# Side-chain choices in a nanobody against a DUF4440 protein

How can a binder cover a surface where oily and charged side chains lie close together? Burying hydrocarbon is generally favorable, whereas stripping water from a charge has a cost that new interactions must repay. Our target, a DUF4440 domain-containing protein from Methanomicrobiales, poses this problem across helices, strands and loops.

Target sequence: MEDLLSTLLDIEKRAWKAADVRDVEFYREYLAPEALVVTLCAVLDRDGIIRDLIENPNELPAYVITDPKVVPLGEKGAVLAYTVSFGGQTIFVSTVYTRSDGRWRAAFHQRTPASPATCPAD

Starting nanobody (VHH) sequence: QGQLVESGGGLVQPGGSLRLSCADAGDYLGSFINAWYRQAPGKERELVARIDQYGSTKYADFVKGRFTISRDNAKSTLYLQMNSLKPEDTAMYYCARISLFFDQVLYWGQGTRVTVSA

Folding the sequences together gives this model.
Amino acid sequence: MEDLLSTLLDIEKRAWKAADVRDVEFYREYLAPEALVVTLCAVLDRDGIIRDLIENPNELPAYVITDPKVVPLGEKGAVLAYTVSFGGQTIFVSTVYTRSDGRWRAAFHQRTPASPATCPAD
Amino acid sequence: QGQLVESGGGLVQPGGSLRLSCADAGDYLGSFINAWYRQAPGKERELVARIDQYGSTKYADFVKGRFTISRDNAKSTLYLQMNSLKPEDTAMYYCARISLFFDQVLYWGQGTRVTVSA
């Protein structure tokens, strides 16, 4: 249980770093083929996530991950949940990982602001 | 590199018009939601208008019908045509790019000032 948490948390931290530095090749391996992200602005599939990363080269606002928890879903699945401070906002995050070919891949990711929020474009 | 440079602000009488421009030095304009925001002294920054990656537009209720957002992808330039200007439109105007993946304005321009007074 501790090893699973540490493993997925390490992967999640690397994913935040990869997004920050626009390491698209990391994301091509990190995302499951069926990956979805639910954001305030959109539901994006794998191609949409990668497109956003390629086409937005700007650095992320500062972020800090805290309070990680894991829920195992058998041998091939798990949910990593945590809090992130991101751009001055407190956000609760869930990332669902699936395991195939000896690797964990992100299959679903959803963020929930701690305070009422809307897409900046609305 | 995401550098946004606004221009076209100035002093104008009520009822007048201005056209704001935002140049995107990174040439990524058509790939994001692009938006104009404004901030009056002592107030929070607020959305004015946006255009998404598909060309669909939305406007804040206070500016509907008076302002038009548009984009020229060949010039990597975003525009805000502002007509029938009112004193309450006095503010700093910023262009912005919004990441769909991050739900964030990832970069703001420096702003251009619009002053509407007799």

All structures and binding effects here are computed predictions, not measurements. Residues are numbered sequentially along each chain, without an antibody numbering scheme. Each mutant is made from, and compared with, the template, meaning the best design so far. Mutations are always in the binder, whose variable loops are CDR1, CDR2 and CDR3.

## 1. Mutant F102R

For binding to the target, F102R is predicted to be harmful. In the template, Phe102 of CDR3 rests against target Ala19, Leu53, Leu60 and Phe86. The mutant cannot be placed reliably, so its contacts are unknown, but a charge probably suits this nonpolar patch poorly. We keep Phe102.

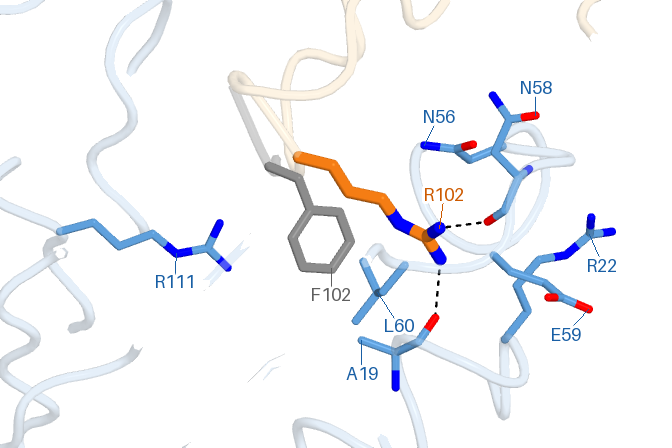
F102R near target Ala19, Asn58 and Leu60, with the old side chain gray, the new one orange and target residues blue. The close-ups each come from a single predicted structure, whose polar contacts are dashed; the text counts only contacts that most of the models share.

## 2. Mutant D103Q

The binder is changed by D103Q, and predicted binding is impaired. Asp103 of CDR3 hydrogen-bonds to target Thr39 and the backbone of Leu40 and Cys41, and forms a salt bridge with target Arg111. The mutant has no trustworthy bound structure. The longer glutamine may fit this space badly, and it is rejected.

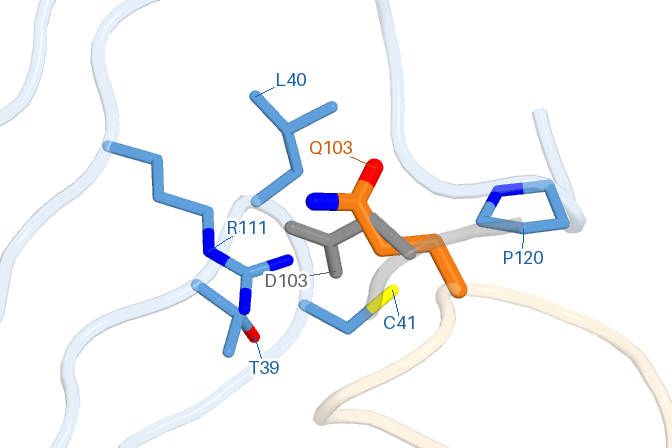
D103Q beside target Thr39, Leu40, Cys41 and Arg111.

## 3. Mutant L106A

Incorporating L106A is expected to boost affinity greatly. Both side chains touch target Asn56 from CDR3, while binder Ile98 loses contact with target Ala121. These contacts do not explain the gain, though a smaller residue may let the loop settle more comfortably. This mutant becomes the template.

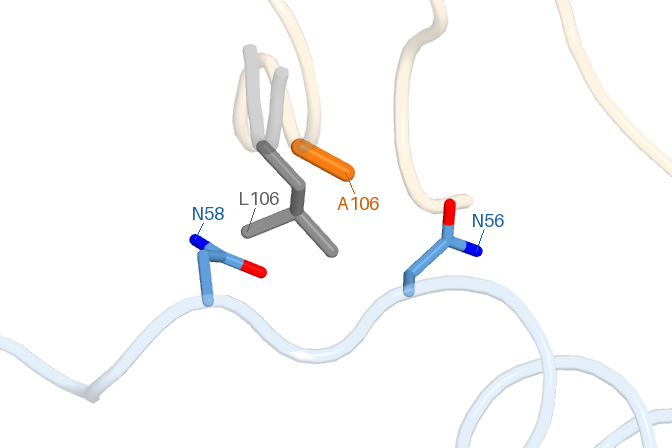
L106A near target Asn56 and Asn58, with the old binder laid onto the new pose.

## 4. Mutant V105I

Once V105I is made, the modelled interaction is undermined. Val105 of CDR3 only grazes target Asn58, whereas Ile105 hydrogen-bonds to it through its own backbone. The added bond leaves the decline unexplained, and Val105 stays.

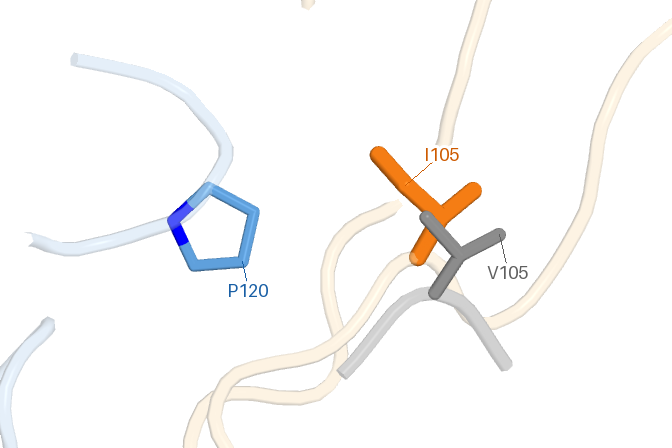
V105I shown with target Pro120.

## 5. Mutant Y28W/L100D

Put simply, Y28W/L100D is predicted to make this binder stick less tightly. In CDR1, Trp28 keeps tyrosine's contact with target Arg51 and adds packing and a hydrogen bond to Glu55. In CDR3, Asp100 retains leucine's backbone bonds to target Thr39 and Asp52 and its contacts with Cys41, Ala42 and Leu44.

A carboxylate in these largely nonpolar surroundings could be costly, but other contacts also shift and neither mutation is tested alone. Both are dropped.

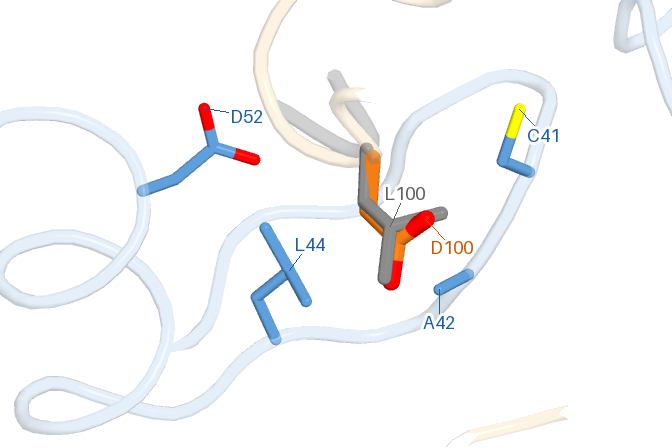
L100D among target Cys41, Ala42, Leu44 and Asp52.

## 6. Mutant Q53L

Assessed for binding, the Q53L mutant is computed to be far weaker than the template. Gln53 of CDR2 hydrogen-bonds to the backbone of target Cys41. Leucine's side chain cannot do this and merely brushes target Ala42, which plausibly accounts for the loss. Gln53 remains.

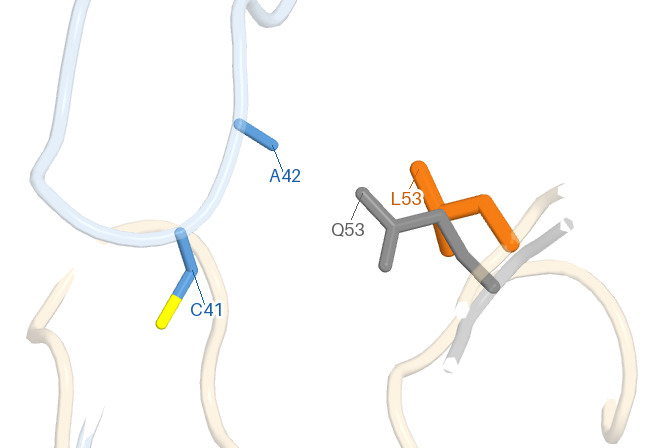
Q53L next to target Cys41 and Ala42.

## 7. Mutant G30S/D103V

For predicted binding, G30S/D103V is beneficial. Position 30 in CDR1 makes no lasting target contact before or after. Val103 still lies against target Thr39, Leu40 and Cys41, but gives up aspartate's hydrogen bonds and its salt bridge to target Arg111.

The charge is therefore dispensable in this setting, and comparison with D103Q suggests that compactness matters more. We cannot credit either mutation separately, and both enter the template.

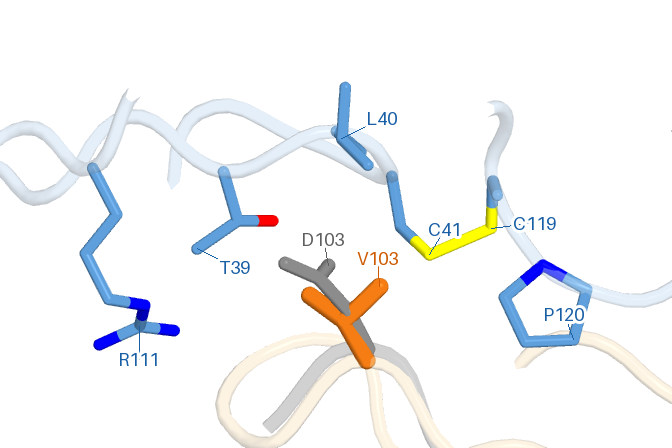
D103V with target Thr39, Leu40, Cys41 and Arg111.

## 8. Mutant R50A

The binder receives R50A, and a large predicted impairment follows. Arg50 of CDR2 touches target Ala121 and forms a salt bridge with Asp122. Alanine preserves the former contact only, and some CDR1 and CDR3 packing also disappears. The missing charge pair is a likely cause, and Arg50 is retained.

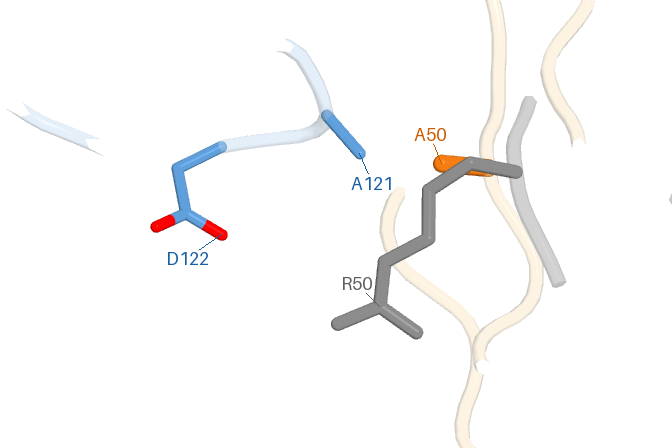
R50A beside target Ala121 and Asp122.

## 9. Mutant F101L

Incorporating F101L is expected to leave affinity about the same. At this CDR3 position, either residue nestles among target Val37, Leu44, Ile49, Asp52 and Leu53, with its backbone bonded to Asp52 and Arg111. The pocket apparently accepts hydrophobic bulk without requiring a ring. The template keeps Phe101.

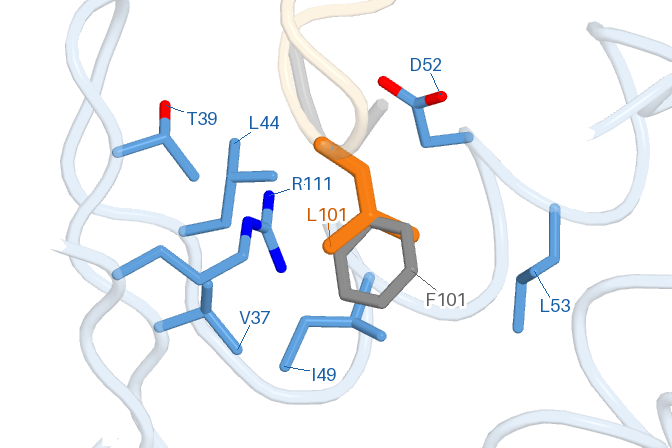
F101L among target Val37, Leu44, Ile49 and Leu53.

## 10. Mutant I33R/S99V

Once I33R/S99V is made, the computed interaction is severely undermined. In the template, Ile33 of CDR1 touches target Cys41, while Ser99 of CDR3 hydrogen-bonds to target Asp52 and contacts Asn56. No dependable pose emerges for the mutant. A bulky charge at 33, the lost hydroxyl at 99, or both could be responsible. Neither mutation is kept.

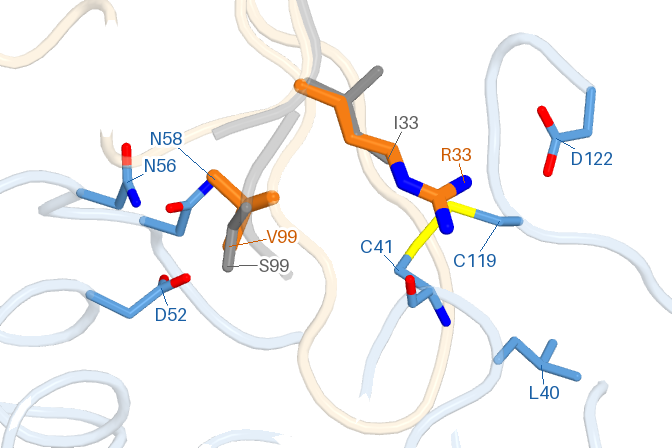
I33R/S99V laid onto the earlier design's pose, near target Cys41, Asp52 and Asn56.

## 11. Mutant L29F

In short, L29F makes the modelled binder stick more tightly. Neither residue at this CDR1 position contacts the target steadily. Elsewhere, target Glu55 gains a hydrogen bond from the backbone of binder Asp27 and a salt bridge with binder Arg97. Phenylalanine may thus act indirectly by shaping the loop. It joins the template.

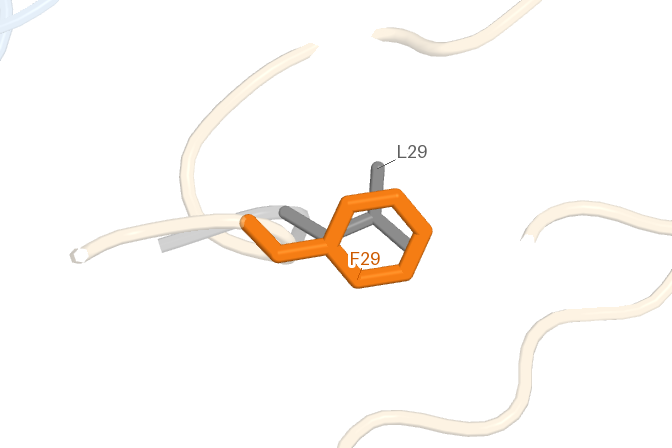
L29F, with no target residue close enough to be drawn.

## 12. Mutant F32R

The F32R mutant is predicted to bind far less strongly than the template. Phe32 of CDR1 lies across target Arg51, Asp52, Glu55 and Asn56. Arginine exchanges this broad packing for a salt bridge to Glu55, seemingly a poor trade. Even polar residues offer carbon surfaces for a ring to cover. Phe32 stays.

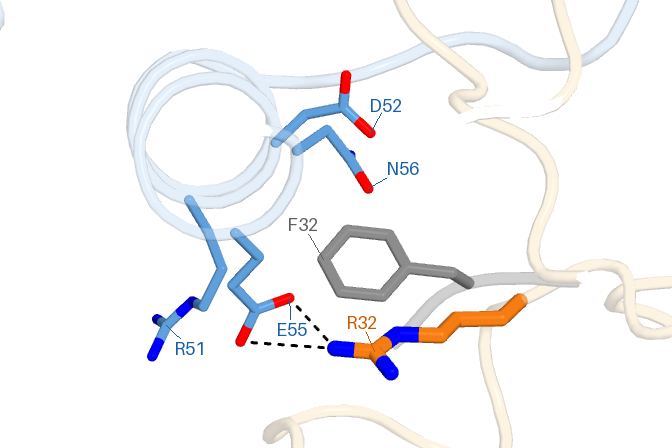
F32R facing target Arg51, Asp52, Glu55 and Asn56.

## 13. Mutant Y28R

For computed binding, Y28R is very harmful. Like tyrosine, arginine contacts target Arg51 and Glu55, but it brings a positive charge close to Arg51. Binder Asp27 and Arg97 also lose their backbone bond and salt bridge, respectively, to Glu55. Repulsion probably contributes, and the template is unchanged.

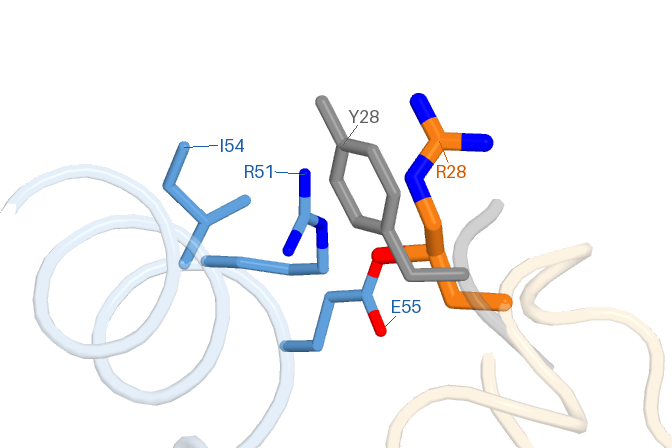
Y28R near target Arg51, Ile54 and Glu55.

## 14. Mutant F101E

The binder is changed by F101E, and predicted binding falls sharply. The backbone bonds to target Asp52 and Arg111 survive, but packing with Val37, Leu44, Ile49 and Leu53 vanishes, and the new carboxylate approaches Asp52. Since leucine is tolerated here, lost hydrophobic contact and repulsion are likelier causes than the missing ring. We keep Phe101.

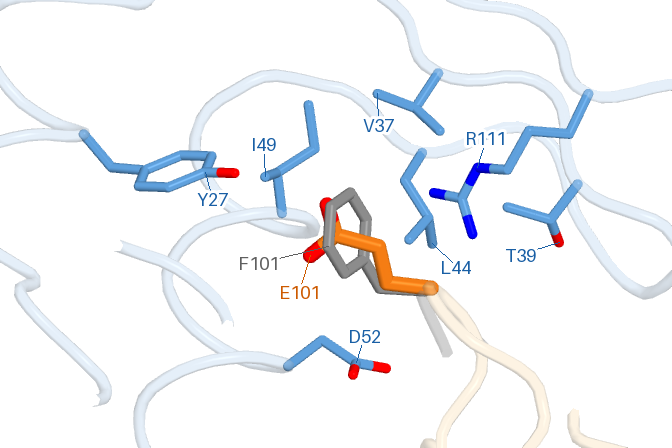
F101E with target Val37, Leu44, Ile49 and Asp52.

## 15. Mutant G26N

Incorporating G26N is expected to reduce affinity. Gly26 of CDR1 scarcely reaches target Glu55, while asparagine contacts it and forms a hydrogen bond. However, Glu55 loses its bond to the binder's Asp27 backbone and its salt bridge with Arg97. The new interaction may displace better ones, and Gly26 remains.

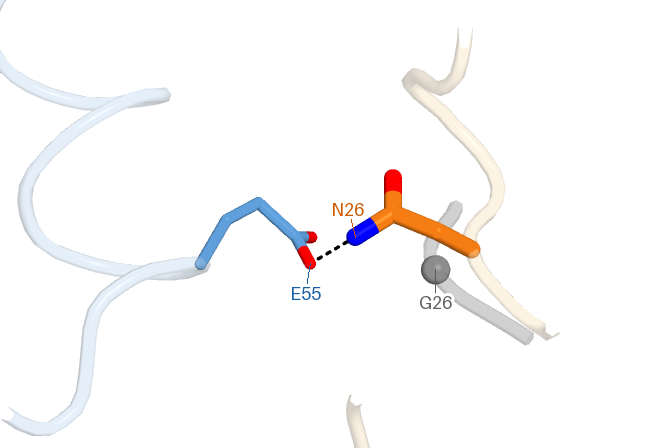
G26N beside target Glu55.

## 16. Mutant Y28N

Once Y28N is made, the modelled interaction weakens. Asparagine still touches target Arg51 but replaces tyrosine's packing against Glu55 with a hydrogen bond. Binder Arg97 also loses its bond to target Asn56. The small amide probably covers this helix less well than the ring does. Tyr28 is retained.

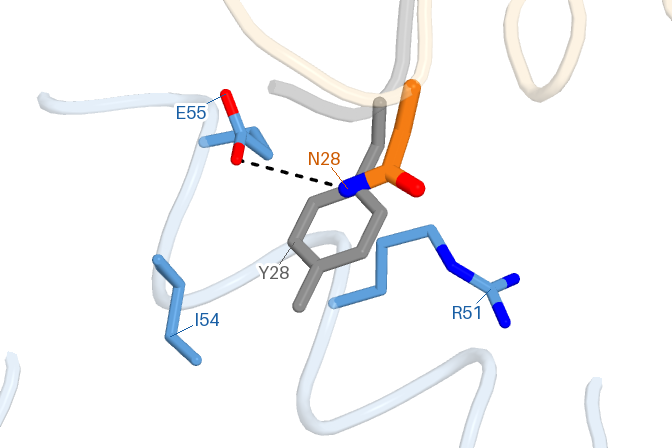
Y28N near target Arg51, Ile54 and Glu55.

## What this target wants from a binder

The best design of the series is mutant 11, which carries L29F/G30S/D103V/L106A. It is predicted to bind far better than the start, and its interface is modelled with confidence.

Final sequence: QGQLVESGGGLVQPGGSLRLSCADAGDYFSSFINAWYRQAPGKERELVARIDQYGSTKYADFVKGRFTISRDNAKSTLYLQMNSLKPEDTAMYYCARISLFFVQVAYWGQGTRVTVSA

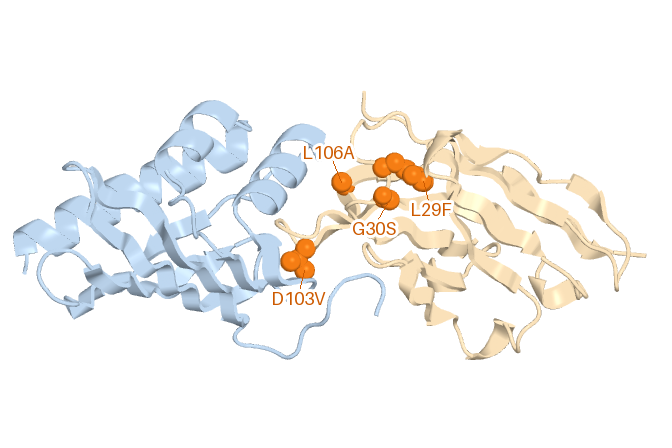
The whole final complex, with the target pale blue, the binder pale orange and side chains that differ from the start as orange spheres.

The predictions favor a hydrophobic CDR3 core. Binder Leu100, Phe101 and Phe102 cover the target's nonpolar patches, with leucine about as good at 101. Compact valine is accommodated at 103, at least alongside Ser30. Smaller residues are also preferred nearby: valine over isoleucine at 105 and, strongly, alanine over leucine at 106.

Around this core, the models favor binder Tyr28 and Phe32 against target Arg51 and Glu55, with binder Phe29 apparently helping indirectly. In CDR2, they favor a positive charge at 50 for target Asp122 and a hydrogen-bonding side chain at 53 for the target's Cys41 backbone. Binder Gly26 is worth keeping, as are Ile33 and Ser99, although these two are tested only together.

The changes to avoid are charges in the nonpolar patches, like charges beside target Arg51 or Asp52, and swaps of broad ring packing for an isolated polar bond. In these predictions, a new hydrogen bond or salt bridge must always be weighed against the contacts it displaces.